Substitutions in a minibinder against a Rhizobium nucleotidyltransferase domain protein

The target is a polymerase beta nucleotidyltransferase domain-containing protein from Rhizobium.

Target sequence: MDTIPTEGFDAAVTLTDHLDHLPDKKRRELARVLQILFFEVEQFRATKLSDREAAGKVLMVLLYGSFARGDWVEDRSSGYRSDYDLLIVVNTKSFAEEHELWEALEERLLQEQISHRIETPVIPIVHCLSDVNDQLARGRPFFTDIARDGIVLYEEPGHPLAQRLRRSAVLLEICDQH

Starting binder sequence: LTRKQRRRVGRYMLKLFSDGASLEEIEEKARALLLKKFGVEEPKLDLSKEEKLLYLRKRYGALSSDHIKTLLRNN

In silico complex, binder last:
Amino acid sequence: MDTIPTEGFDAAVTLTDHLDHLPDKKRRELARVLQILFFEVEQFRATKLSDREAAGKVLMVLLYGSFARGDWVEDRSSGYRSDYDLLIVVNTKSFAEEHELWEALEERLLQEQISHRIETPVIPIVHCLSDVNDQLARGRPFFTDIARDGIVLYEEPGHPLAQRLRRSAVLLEICDQH
Amino acid sequence: LTRKQRRRVGRYMLKLFSDGASLEEIEEKARALLLKKFGVEEPKLDLSKEEKLLYLRKRYGALSSDHIKTLLRNN
């Protein structure tokens, strides 16, 4: 069975060397998780007629927890193992609460685990940006820990952060434009 | 309890955890949601804290291993 070419979506994961502590297999699994996320988001958006639902965007994806810190555990004797902890930051509260979408993502990630294409379980948490900012302003430890220790796997192109990256990367030459 | 209902409860547990809730609060509020939203009465578990966390993770697909470690260390 032919697979869709994988170029394009792997760029966010390949742009950071903060994943050098991870074995190659785990970096590839995280890249696959991002591919699955964006496939499900694009399918959701393509099937909706409402401009509100079609306006939903993923702004950032952050890895946190033991895989970000480097102290994960995979204990064969007990079966205890760490999970990929992901924070998915989206643009609106209504998009963060699109249960149909996030259920589809969870179902697809479970299928990947059952088929052993991804061996480490994935636990995503979804919040909108305004909620994340509010929690940070309140000093909530969960969010302040992620802001300190989290590893950005993806940032939306064209966001103010992406503009700063383009200015910082003027020496790197972007081969594809607009 | 359907699979979709369990996953909905699991996402609620993750939000409670990210908001700083204790295991006891997560357990109580998850039971309350099941009863109020789905009409399902889950019994209180007579399990150790660690066994309870592993059960909740398996049943609701929530709370990563890192989250479980955090909850075991706290009170």

All structures and effects on binding here are computed, so take them as plausible estimates rather than measurements.

Round 1 is D66S, in binder helix 4, where Asp66 rests against target Gly65 and forms a salt bridge with Arg69, close to the like-charged Asp85. Predicted binding drops, so the starting design remains the baseline. The new serine hydrogen bonds to target Asp85 and the backbone of target Ser66, which apparently does not make up for the lost charge pair.

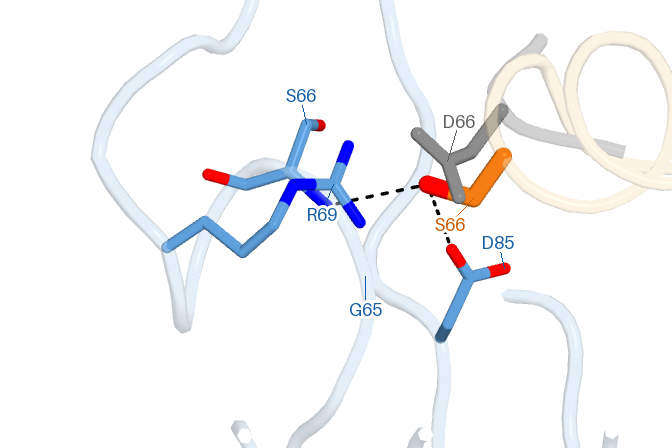
D66S with the old side chain in gray, the new one in orange, and target Gly65, Ser66, Arg69 and Asp85 in blue. Only one of the repeated predictions is pictured each time, with dashes for its possible hydrogen bonds; the text goes by what most predictions agree on, which may be fewer bonds.

Round 2 tries S18E in helix 1, where the serine touches target Phe142. According to the prediction, this variant binds far worse than the baseline. It has no reliable bound position, possibly because a longer, charged side chain fits poorly against an aromatic surface.

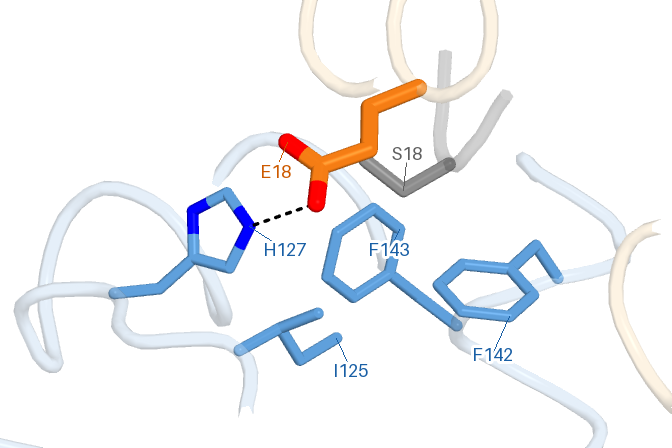
S18E with target Ile125, His127, Phe142 and Phe143.

Round 3 is R11E. Arg11, in helix 1, lies against target Glu103 and Glu106 and forms salt bridges with both. The substitution greatly weakens modelled binding. No trustworthy complex emerges, and repulsion between the new carboxylate and this acidic target helix is a likely cause.

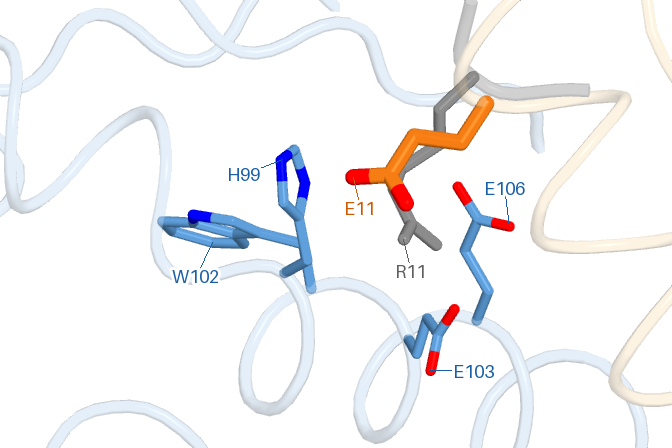
R11E with target His99, Trp102, Glu103 and Glu106.

Round 4 makes S65T in helix 4, where the serine has a backbone hydrogen bond to target Asp83. Predicted affinity turns out much higher, and S65T joins the baseline. Threonine keeps that bond and also touches target Tyr80. Its extra methyl group probably adds nonpolar contact with the ring without disturbing the backbone.

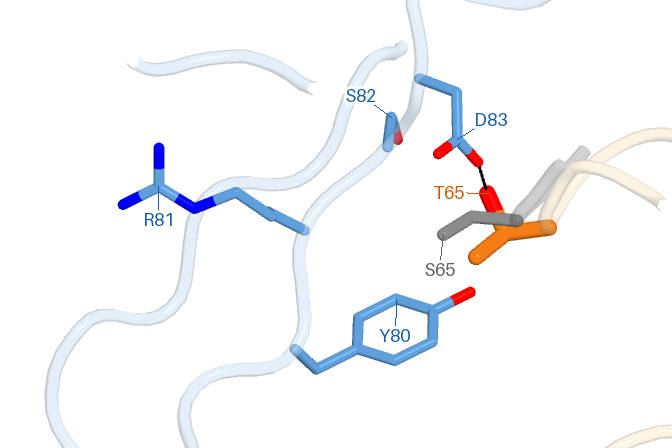
S65T beside target Tyr80, Arg81, Ser82 and Asp83.

Round 5 is H67R, replacing a helix 4 histidine that hydrogen bonds to target Tyr64. Computed binding falls sharply from the new baseline. The variant cannot be placed with confidence, perhaps because arginine is too long for the space the histidine ring occupies.

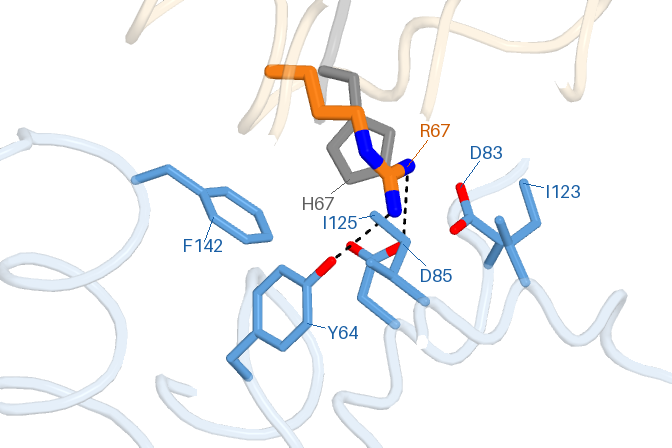
H67R among target Tyr64, Asp83, Asp85, Ile123, Ile125 and Phe142.

Round 6 tries R7I in helix 1, where Arg7 leans on target Glu106 and pairs with its charge. The variant is predicted to bind about as well as the baseline and is not kept. Isoleucine contacts target Glu103, Glu106 and Glu107, while binder Arg11 trades its Glu106 salt bridge for contacts with target His99 and Trp102. The added packing may offset the lost charge pairing.

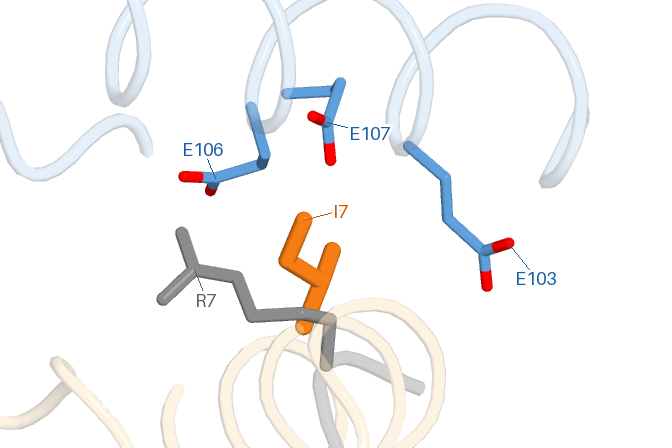
R7I with target Glu103, Glu106 and Glu107.

Round 7 is R11P. In the current baseline, Arg11 lies against target Glu103 and Glu106, with a salt bridge to the latter. The expected effect is much weaker binding, and the bound arrangement is uncertain. Like glutamate, proline removes a positive charge facing acidic residues, and it may also distort helix 1.

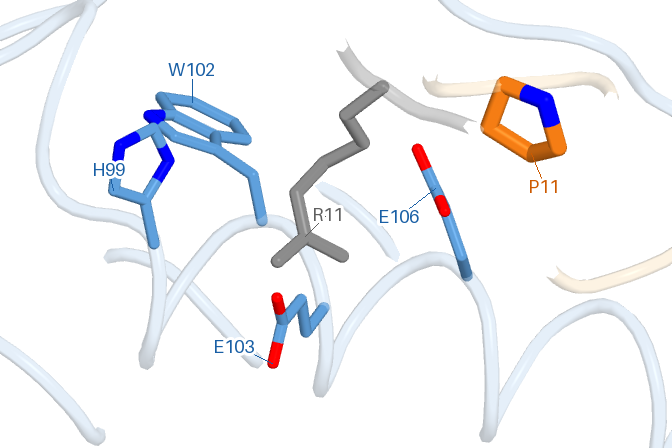
R11P with target His99, Trp102, Glu103 and Glu106.

Round 8 makes R8V in helix 1, where the arginine now touches target His99. Modelled affinity comes out far lower. Valine only grazes target Glu103, and distant contacts go too, including the hydrogen bonds from binder Asp19 to target Gln135 and from binder Thr65 to target Asp83. This suggests that the whole binder sits differently.

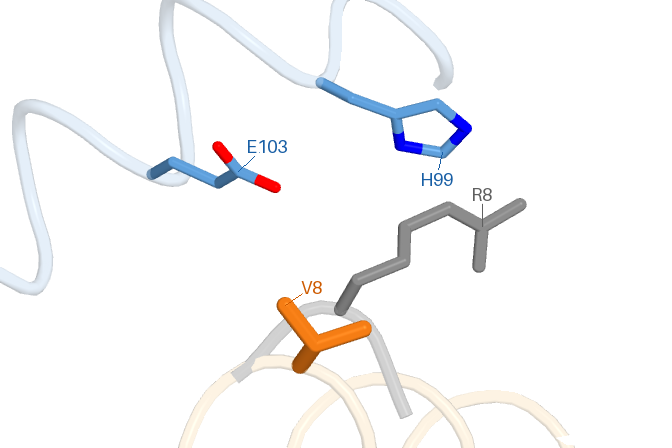
R8V with target His99 and Glu103.

Round 9 is H67S, again replacing the histidine bonded to target Tyr64. Predicted binding drops steeply. Serine finds no lasting partner, and binder Leu14, Ser18 and Ser64 each lose some packing against the target. It is probably too short to fill the histidine's place.

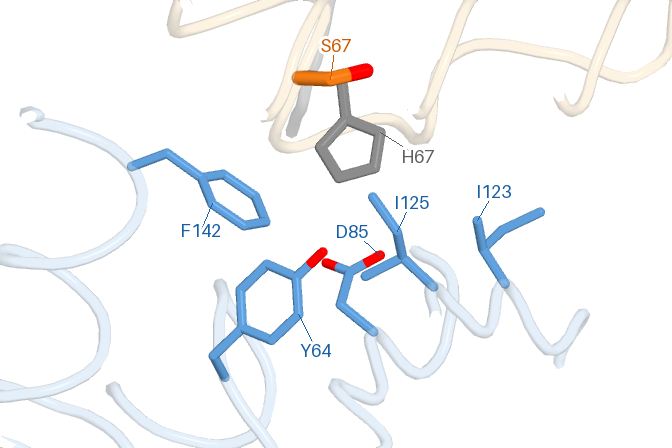
H67S among target Tyr64, Asp85, Ile123, Ile125 and Phe142.

Round 10 tries H67M, swapping the same partner of target Tyr64 for a flexible, nonpolar residue. The prediction has it binding worse than the baseline. Methionine reaches target Ile125, which may be why it costs less than arginine or serine, but it does not replace the hydrogen bond. The site seems to prefer both the shape and the polarity of histidine.

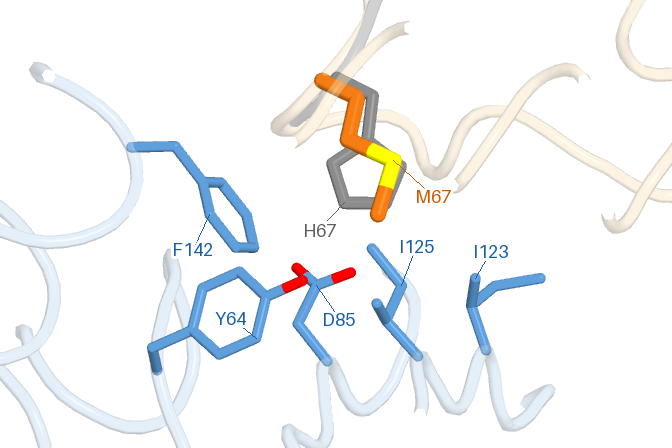
H67M among target Tyr64, Asp85, Ile123, Ile125 and Phe142.

Round 11 is T65P. Binder Thr65 touches target Tyr80 and makes the backbone hydrogen bond to Asp83. The substitution weakens computed binding a great deal. Proline contacts target Tyr80 and Ser82, but the bond shared by serine and threonine is gone, plausibly because proline has no backbone NH to donate.

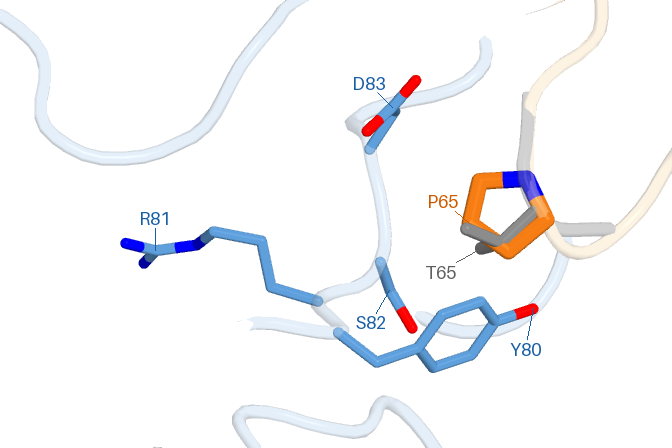
T65P beside target Tyr80, Arg81, Ser82 and Asp83.

Round 12 makes S18F. In this baseline, binder Ser18 nestles against target Ile125, His127 and Phe142 and hydrogen bonds to His127. Predicted affinity is much lower, with no dependable placement of the binder. As both glutamate and phenylalanine fare badly, limited room is the likely common cause.

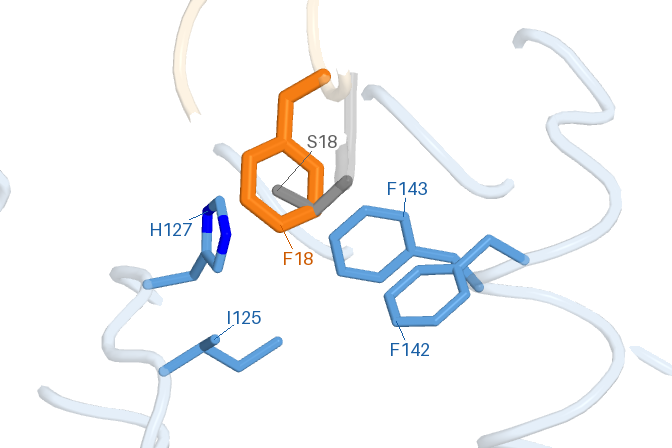
S18F with target Ile125, His127, Phe142 and Phe143.

Round 13 is D66E, lengthening the binder acid that touches target Gly65 and pairs with Arg69. Modelled binding goes down. Glutamate keeps both interactions and no longer sits close to target Asp85, so the local contacts do not explain the result. Elsewhere, binder Arg3 and Lys15 lose contact with target Leu110 and His127, respectively, so the extra length may nudge the binder.

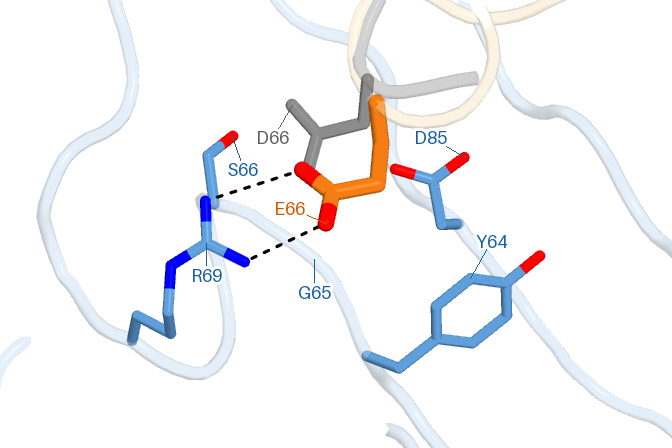
D66E with target Tyr64, Gly65, Ser66, Arg69 and Asp85.

Round 14 tries S64K in the loop before helix 4. Ser64 sits against target Asp83 and Ile123 and hydrogen bonds to Asp85. The variant is predicted to bind far worse, and its position on the target is unresolved. Although the nearby acids might suit a positive charge, lysine probably cannot fit.

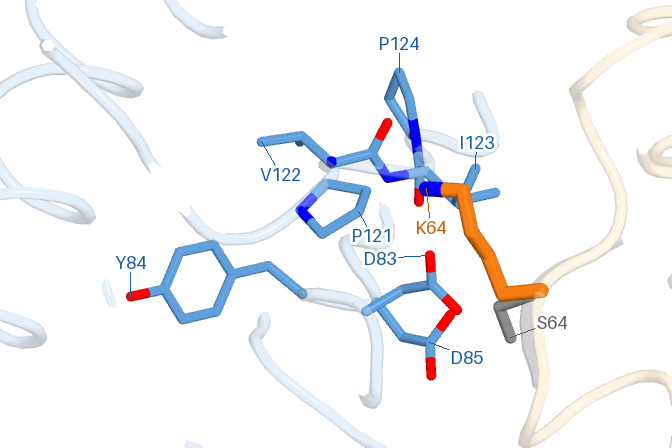
S64K laid onto the earlier design's pose, with target Asp83, Tyr84, Asp85 and Pro121 through Pro124.

Round 15 is S64F, replacing the same serine beside target Asp83, Asp85 and Ile123. This strongly weakens expected binding, again without a credible complex. Lysine and phenylalanine both add bulk and remove the hydroxyl, which points to a tight site suited to a small hydrogen bond donor.

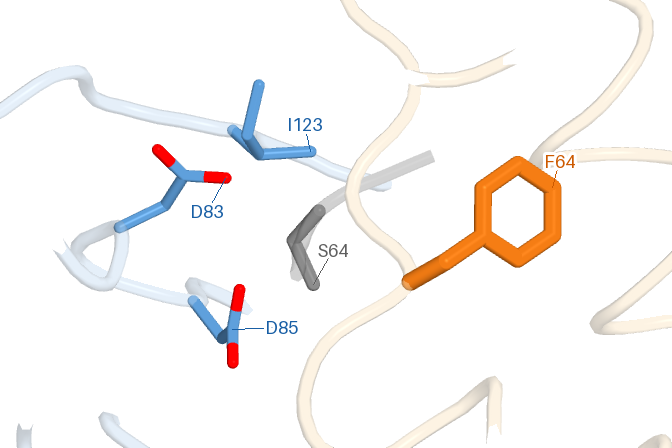
S64F with target Asp83, Asp85 and Ile123.

Round 16 makes D19N in helix 1. Asp19 has a hydrogen bond to target Gln135 and a backbone hydrogen bond to Arg140, and lies near the like-charged Asp131. Predicted affinity is essentially unchanged, so the baseline keeps aspartate. Asparagine retains both bonds and removes the repulsion, but small packing losses elsewhere may cancel any benefit.

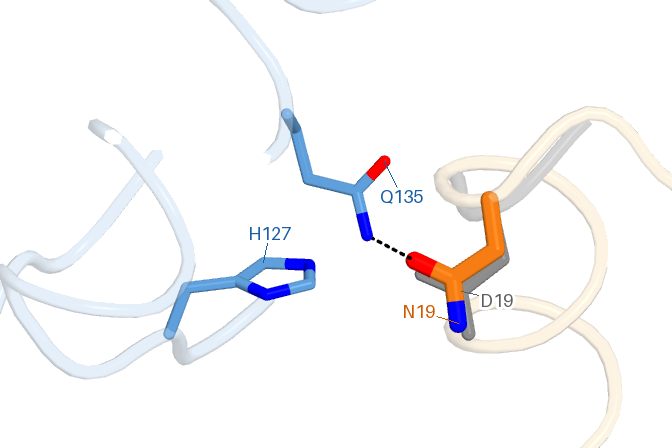
D19N with target His127 and Gln135.

Round 17 is L14N in helix 1, where leucine rests on target Ile123 and Ile125. Predicted binding rises, and L14N is carried forward. Asparagine keeps only the Ile125 contact, while binder Thr65 gains one with target Ser82. A smaller residue may let the binder settle differently, though the contacts do not clearly explain the gain.

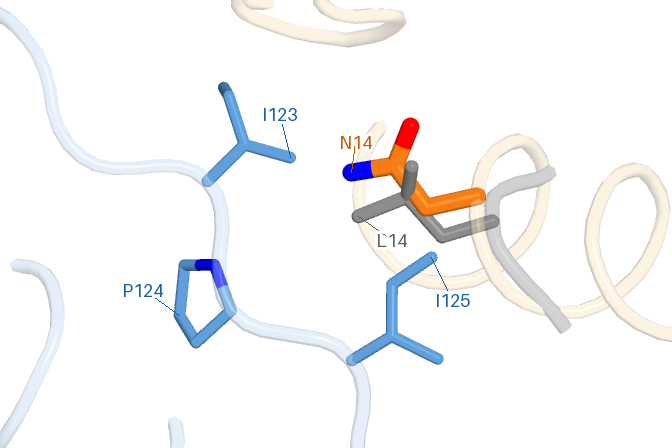
L14N with target Ile123, Pro124 and Ile125.

The best design of the series carries S65T and L14N. Its interface is modelled with confidence, and it is predicted to bind far better than the start.

Its sequence: LTRKQRRRVGRYMNKLFSDGASLEEIEEKARALLLKKFGVEEPKLDLSKEEKLLYLRKRYGALSTDHIKTLLRNN

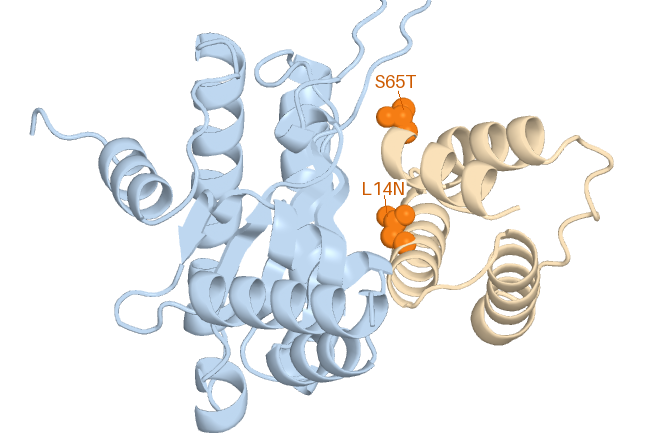
The final complex, with the target in pale blue, the binder in pale orange, and the S65T and L14N side chains as orange spheres.

For this target, the predictions favor a close fit from binder positions 64 to 67. That means a small serine at 64 bonding to target Asp85, and threonine at 65 touching target Tyr80 while keeping the backbone bond to Asp83. At 66, aspartate facing target Arg69 is preferred over serine or glutamate, and at 67, histidine bonding to target Tyr64 outranks every replacement tried.

Along binder helix 1, the predictions favor arginine at 11 facing target Glu103 and Glu106, arginine over valine at 8, a small serine at 18 beside target His127 and Phe142, and asparagine over leucine at 14. Positions 7 and 19 tolerate isoleucine and asparagine, respectively. The changes to avoid, by these predictions, are bulk at 18 or 64, a negative charge at 11, and proline at 11 or 65.